The surface this nanobody covers on its target, a TIGR02996 domain-containing protein from Gemmata, spans strands, helices and loops. The strands mix small hydrophobic side chains with acidic ones, while the helices offer several arginines and a phenylalanine.

Target sequence: MNEREALLRAICDNPDDDTPRLVFADWLQENGDEARAEFIRVSCAMRTPDLPDAEFRAISARAEHLRRTHGSDWKYELPQMPLSVMYSTQHRYVPPGLQWGEFRRGFIESVRITDEGIALFLKDQDRIFATTPIREIDIGRSKIPSSRGTFRSFRYFHRIEVICNTLNQEWGWGARPQIAAFLDYPQLSRLRAVHLIGDARGLAEAEPVLRPILGDRLILTLEIIHPRRR

Starting nanobody: QVQLVESGGGLVQAGGSLRLSCAASGFAVFFYTMWWYRQAPGKEREWVAAIEGTDGITWYADSVKGRFTISRDNAKNTVYLQMNSLKPEDTAVYYCNVPGDYLGDGGEDYWGQGTQVTVSA

Co-folded model of the target and the binder:
Amino acid sequence: MNEREALLRAICDNPDDDTPRLVFADWLQENGDEARAEFIRVSCAMRTPDLPDAEFRAISARAEHLRRTHGSDWKYELPQMPLSVMYSTQHRYVPPGLQWGEFRRGFIESVRITDEGIALFLKDQDRIFATTPIREIDIGRSKIPSSRGTFRSFRYFHRIEVICNTLNQEWGWGARPQIAAFLDYPQLSRLRAVHLIGDARGLAEAEPVLRPILGDRLILTLEIIHPRRR
Amino acid sequence: QVQLVESGGGLVQAGGSLRLSCAASGFAVFFYTMWWYRQAPGKEREWVAAIEGTDGITWYADSVKGRFTISRDNAKNTVYLQMNSLKPEDTAVYYCNVPGDYLGDGGEDYWGQGTQVTVSA
Repeated sequence: MNEREALLRAICDNPDDDTPRLVFADWLQENGDEARAEFIRVSCAMRTPDLPDAEFRAISARAEHLRRTHGSDWKYELPQMPLSVMYSTQHRYVPPGLQWGEFRRGFIESVRITDEGIALFLKDQDRIFATTPIREIDIGRSKIPSSRGTFRSFRYFHRIEVICNTLNQEWGWGARPQIAAFLDYPQLSRLRAVHLIGDARGLAEAEPVLRPILGDRLILTLEIIHPRRR
Repeated sequence: QVQLVESGGGLVQAGGSLRLSCAASGFAVFFYTMWWYRQAPGKEREWVAAIEGTDGITWYADSVKGRFTISRDNAKNTVYLQMNSLKPEDTAVYYCNVPGDYLGDGGEDYWGQGTQVTVSA
């Protein structure tokens, strides 16, 4: 394990602690990646309590500039969906199956995964969880495979704190297979939150299955469809 | 499909209060940083308040600090801006926003249609 890998491991093992992140920023500076080093430092500094507004504006503007300038390159260390898999036609209404989340304190901590992206996520888990402190997974409107195994294939389930799923409410499958798939999640009761978005029927189906396990950590949200969007 | 819908604006006298709502669909507000911006006539859009995803840390512009409070209700998938001690200079169209590079692509942010707040002297 080289020094870079060891420092990233310290971040991923201690995701709430800024010290490993700041130590890595020092290493990056010494090794010629000044932009990433600065981004980590300013992103951590934004979380300082009672920061004066002028200082917060300066720090957040700098972080935004660095993110807009370099963010795509920094995300490139993570697996990317192949171009041909993502696009149905003309790139309309087809988001990538694997979408890396916003940076928090210099690092990606969340990922959105759909049906198209789950195979790549599972294949590359070791690389992902060695690169960035992933703690939150949004599986969007994906249908958890009716085959039992997707959540059992999560080797880093102990690092995951939150799962969000928008339930598939229709057409023969309903929400029940997706809800039942959560029972395959190793140590489901340890998740900090499971957030389900769906229609009233899907949420009612989830309640008796998941509430006994998760208690107040089960968050149910009625899906709102806004009729005037074109 | 990501959508943001603001509501709760209106006409209020100086010193009064309003509560703005931003109802979101297509994503969980719990996961993402949500922002309020405002734009007064003839001025550039300016940041007002933000609430970070699951950690819930909040930030405020100096001009509203102590008077405005951002919050959310995860079960309703809604972000709020409680505006107290309103001043005529708070008059603006208020927008909620989620950064687009996390949710979809092309780098564009998602914005609501806006809600008008008018504070009379």

Residues are numbered sequentially along each chain, not by an antibody scheme. All structures and changes in binding here are computed predictions, and none has been checked by measurement.

## Trial 1: T33L

The binder's Thr33, in CDR1, hydrogen-bonds to the target's Glu102. Placed in the starting design, T33L appears unfavorable to predicted binding and is dropped. The variant has no reliable modelled pose, but leucine lacks a hydroxyl, so losing that hydrogen bond is a likely cause.

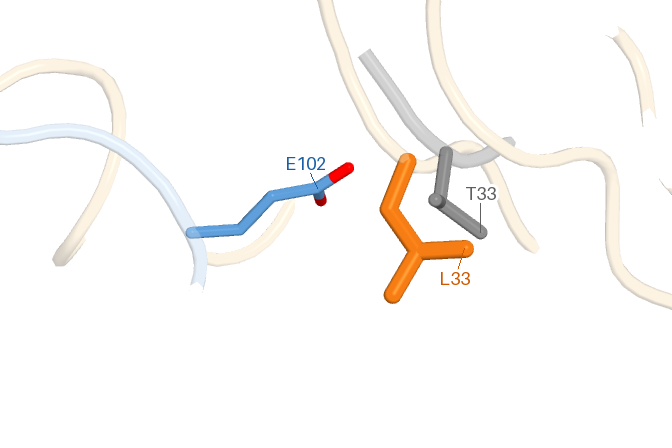
T33L beside the target's Glu102, with the old side chain gray, the new one orange and target residues blue. The close-ups each come from a single predicted structure, whose polar contacts are dashed; the text counts only contacts that most of the models share.

## Trial 2: F31K

Phe31, in CDR1, lies against the target's Glu136, Ile137, Asp138, Val162 and Cys164, and its backbone hydrogen-bonds to Arg104. F31K is predicted to leave the binder far less able to bind, so phenylalanine stays. The new contacts are uncertain. Despite the nearby acids, a charged lysine may be too costly to bury against this partly hydrophobic patch.

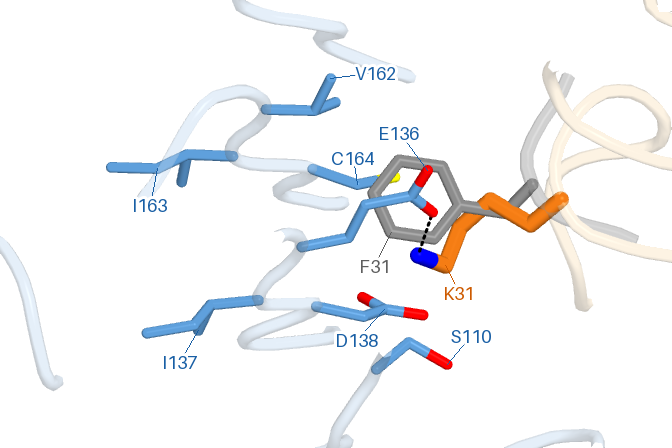
F31K among target residues including Glu136, Asp138, Val162 and Cys164.

## Trial 3: G53N

Gly53, in CDR2, only grazes the target's Arg104. With G53N in place, predicted binding falls, and the mutation is discarded. No dependable pose shows why, though the loop may need glycine's small size or backbone freedom.

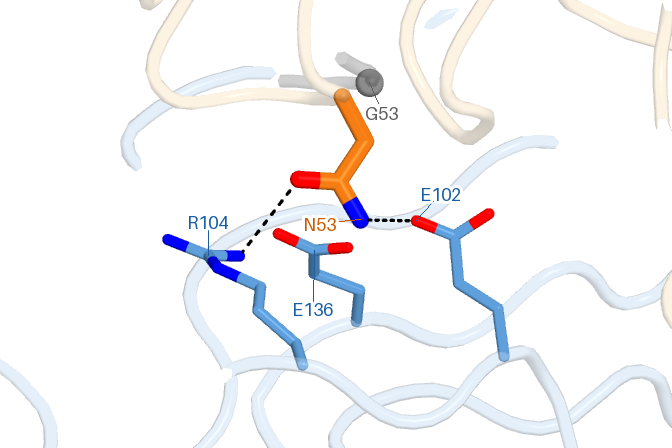
G53N near the target's Glu102, Arg104 and Glu136.

## Trial 4: T33L and L103N

T33L again removes the hydroxyl that bonds to the target's Glu102, while L103N replaces a CDR3 leucine that brushes the target's Gln99 and Arg112. With both present, the binder's hold is expected to loosen greatly, and the starting design remains the best design so far. The variant cannot be placed with confidence. The pair fares worse than T33L alone, suggesting that the polar asparagine adds a cost.

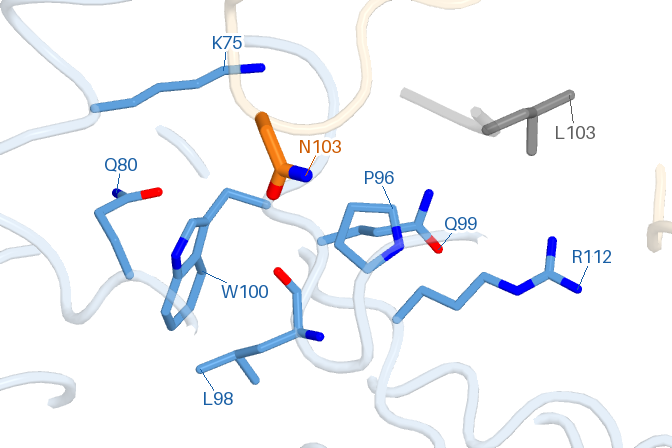
L103N, laid onto the earlier design's pose, near target residues including Gln99, Trp100 and Arg112.

## Trial 5: F31L

F31L replaces the CDR1 ring that spans the target's Glu136 to Asp138, Val162 and Cys164. The mutation seems favorable to predicted binding and is carried forward.

Leu31 keeps the backbone bond to the target's Arg104 and rests against Glu136 and Asp138. Elsewhere, the binder's Gly26 and Asp101 gain backbone hydrogen bonds to the target's Arg112 and Lys75, and its Gln113 meets the target's Arg229. A smaller side chain that is still hydrophobic may let the whole binder settle more comfortably.

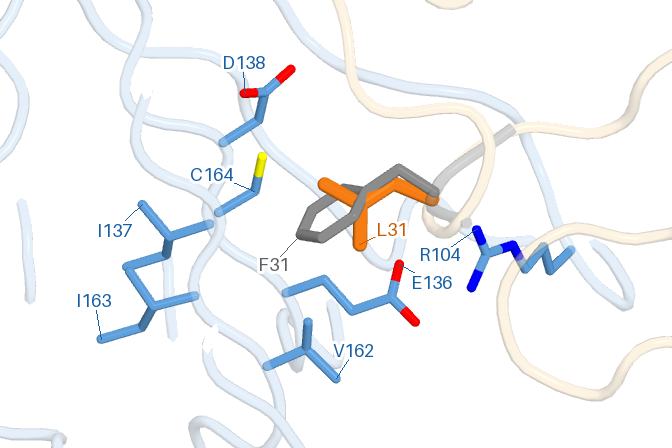
F31L with target residues including Arg104, Glu136, Asp138 and Cys164.

## Trial 6: A28T and I57H

Ala28, in CDR1, sits against the target's Cys164, and Ile57, in CDR2, just reaches the target's Arg47. Together, A28T and I57H are predicted to make the binder better able to bind, and both are kept.

Thr28 retains the Cys164 contact and adds a hydrogen bond to the target's His195. The binder's His57 and Trp59 now lean on Arg47, and its Asp62 bonds to the backbone of the target's Asp53, although its Asn77 leaves the target's Thr221. The new hydrogen bonds, the closer fit around the arginine or both could be responsible, so neither mutation can be credited alone.

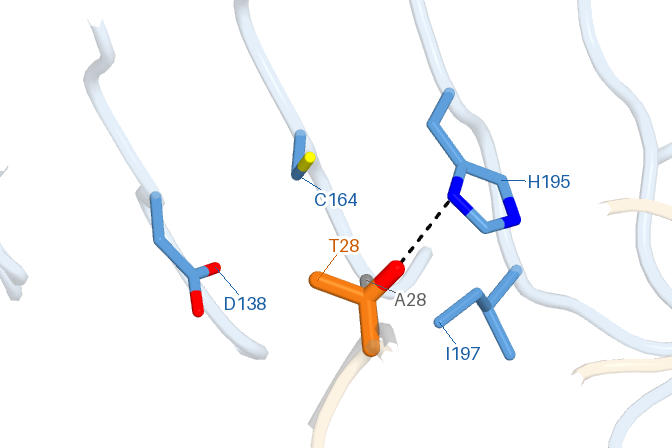
A28T beside the target's Asp138, Cys164, His195 and Ile197.

## Trial 7: G104A

Gly104, in CDR3, lightly touches the target's Gln99 and Trp100. With G104A, computed binding stays about level, and glycine is retained. The added methyl meets Gln99. The target's Val162 gains contact with the binder's Thr54 but loses Leu31, and the binder's Trp59 slips off the target's Arg47, so gains and losses may cancel.

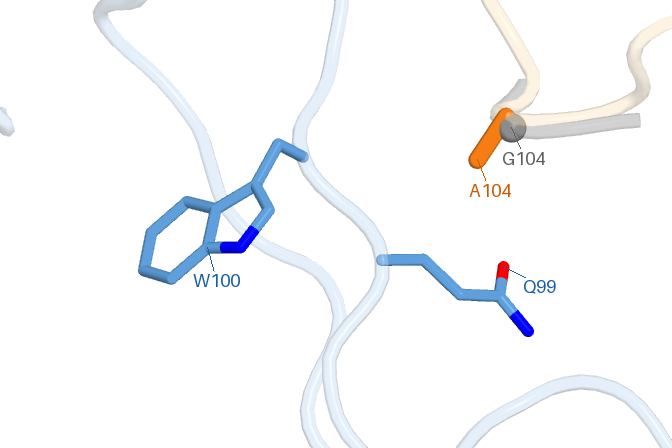
G104A next to the target's Gln99 and Trp100.

## Trial 8: P99T

Pro99, in CDR3, skims the target's Arg67 and Arg68. Once P99T is present, the modelled hold loosens, so proline stays.

Thr99 finds no lasting partner. In CDR1, Thr28 trades its hydrogen bond to the target's His195 for simple contact, while Phe30 and Leu31 lose the target's Ile219 and Val162, respectively. The binder's Asn74 does gain a backbone bond to His195. Proline's rigidity may help set how the binder sits.

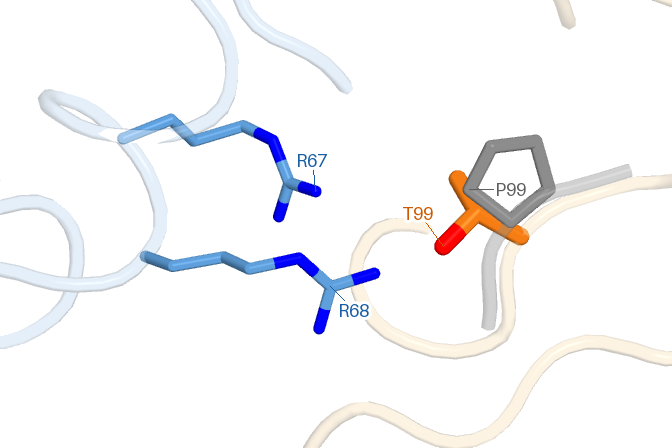
P99T near the target's Arg67 and Arg68.

## Trial 9: G26H and L31V

Both mutations fall in CDR1. Gly26 grazes the target's Arg112, while Leu31 contacts the target's Glu136, Asp138, Val162 and Cys164 and bonds through its backbone to Arg104. In the best design so far, G26H with L31V appears strongly unfavorable to predicted binding, and neither is kept.

His26 makes a backbone bond to Arg112. Val31 keeps the Arg104 bond but packs only against Glu136, and the binder's Thr28 loses its hydrogen bond to the target's His195. Valine may be too short for this patch, though the histidine could share the blame.

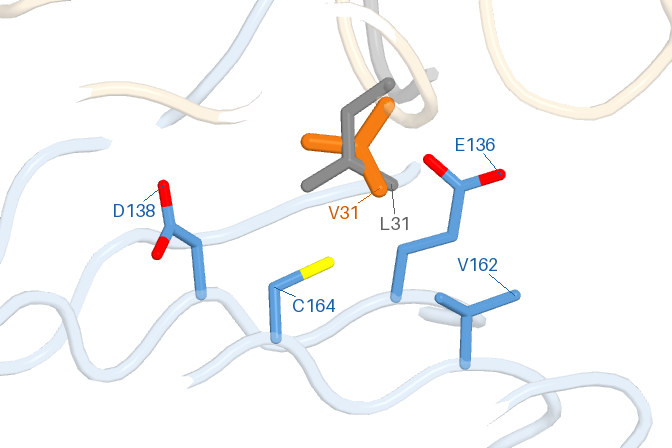
L31V with the target's Glu136, Asp138, Val162 and Cys164.

## Trial 10: F30D and T33S

In CDR1, Phe30 covers the target's Val162, Ala193 and Ile219, and Thr33 bonds to the target's Glu102 through both backbone and side chain. The variant with F30D and T33S is predicted to be much less able to bind and is set aside.

No trustworthy pose emerges. Putting a charge on a hydrophobic patch seems the likelier problem, since serine keeps a hydroxyl, but this trial does not separate the two.

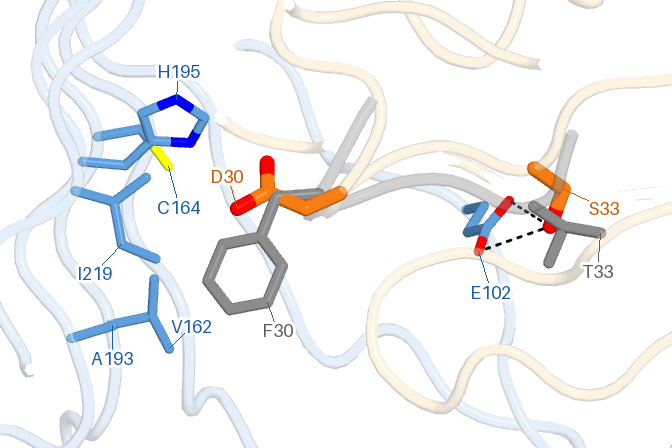
F30D and T33S with target residues including Glu102, Val162, Ala193 and Ile219.

## Trial 11: E52G

Glu52, in CDR2, forms a salt bridge with the target's Arg47 but also lies near the target's negatively charged Glu102. With E52G in place, predicted binding rises, and the mutation is carried forward.

Gly52 makes no stable contact, while the binder's Asn74 gains a backbone bond to the target's His195. Relief from repulsion plausibly outweighs the lost salt bridge, especially as the binder's Asp55 still pairs with Arg47.

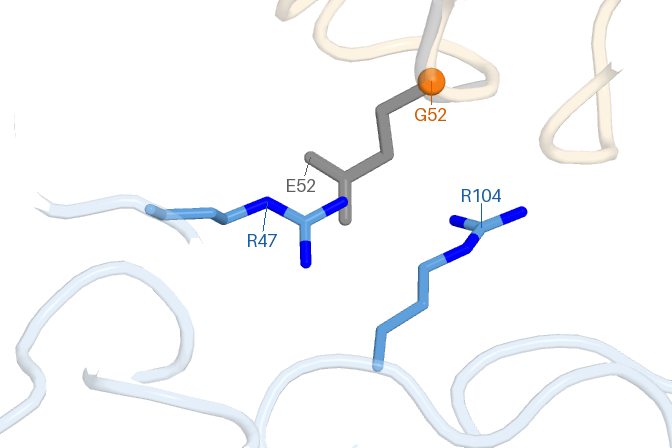
E52G near the target's Arg47 and Arg104.

## Trial 12: L103H

Leu103, in CDR3, has only a glancing contact with the target's Gln99. With L103H present, the binder's hold is expected to loosen, and leucine is retained.

His103 touches Gln99 just as lightly. The binder's Asp109 comes near the target's like-charged Glu64, its Thr28 loses the bond to the target's His195, and its Phe30 leaves the target's Ile219. The local contacts do not explain the result, but as with asparagine here, a more polar residue may unsettle the loop.

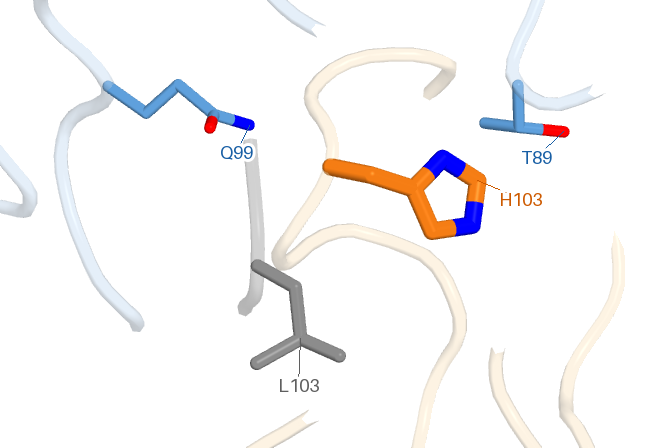
L103H beside the target's Thr89 and Gln99.

## Trial 13: L31F and P99D

L31F restores the original CDR1 ring where leucine contacts the target's Glu136, Asp138 and Cys164. P99D replaces the CDR3 proline at the edge of the target's Arg67 and Arg68. The pair seems highly unfavorable to predicted binding and is discarded.

Phe31 recovers its earlier contacts, and Asp99 forms a salt bridge with Arg67 but approaches the target's Glu64. The binder's Phe30 loses the target's Ala193 and Ile219, and its Thr54 loses a backbone bond to the target's Arg192. Both mutations may contribute, since leucine outdoes phenylalanine in trial 5 and replacing the proline is costly in trial 8.

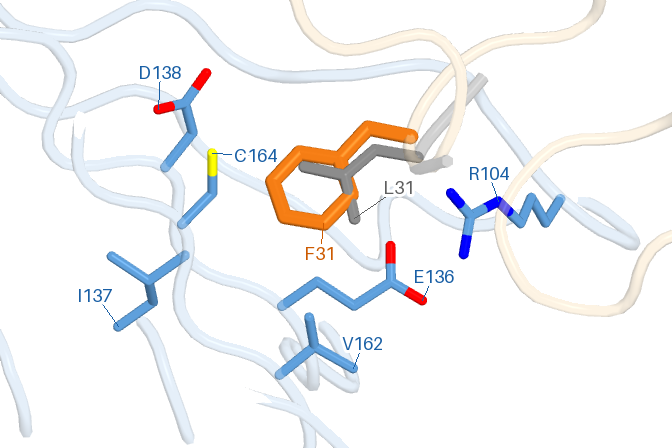
L31F with target residues including Arg104, Glu136, Asp138 and Val162.

## Trial 14: Y110W

Tyr110, in CDR3, rests on the target's Arg92. Y110W is predicted to leave the binder about as able to bind as before, so tyrosine stays.

Trp110 keeps the Arg92 contact. The binder's Val2 gains a backbone bond to that arginine, and its Gln1 and Leu103 meet the target's Tyr93 and Val94, with no evident benefit. Either aromatic ring seems to serve.

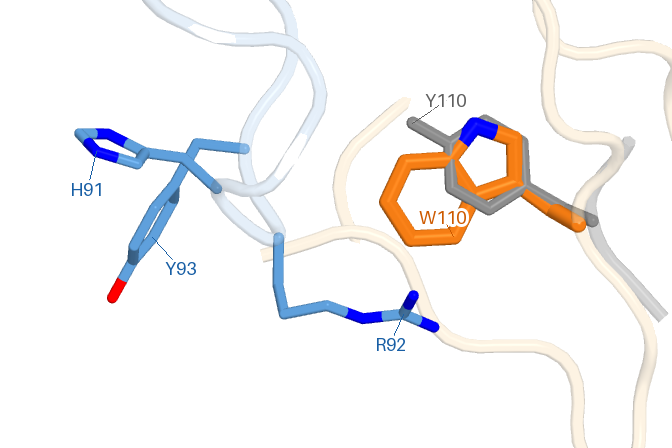
Y110W beside the target's His91, Arg92 and Tyr93.

## What the predictions favor

The best design overall carries A28T, F31L, E52G and I57H. It is predicted to bind far better than the starting nanobody, with a confidently modelled interface.

Final sequence: QVQLVESGGGLVQAGGSLRLSCAASGFTVFLYTMWWYRQAPGKEREWVAAIGGTDGHTWYADSVKGRFTISRDNAKNTVYLQMNSLKPEDTAVYYCNVPGDYLGDGGEDYWGQGTQVTVSA

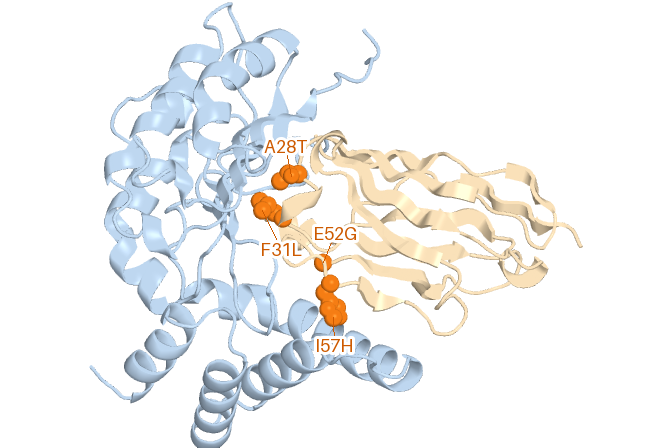
The final complex, with the target pale blue, the binder pale orange and the side chains that differ from the start as orange spheres.

The predictions favor a CDR1 fitted closely to the target's strands. It has a large hydrophobic side chain at position 30 over the target's Val162, Ala193 and Ile219, and a medium one, leucine, at 31. Threonines at 28 and 33 supply hydrogen bonds to the target's His195 and Glu102.

On the helical side, the binder's Asp55, His57 and Trp59 surround the target's Arg47, and its Trp47 and Trp59 cover the target's Phe56. Its Asp101 and Asp109 pair with the target's Arg67 and Arg68. Glycine is preferred to glutamate at binder position 52, and Gly53, Pro99 and Leu103 appear worth keeping although they make little contact.

The predictions argue against charged residues at binder positions 30 and 31, losing the hydroxyl at 33, and polar replacements at 103. They also suggest avoiding acids that land near the target's own acids, even where a salt bridge is on offer.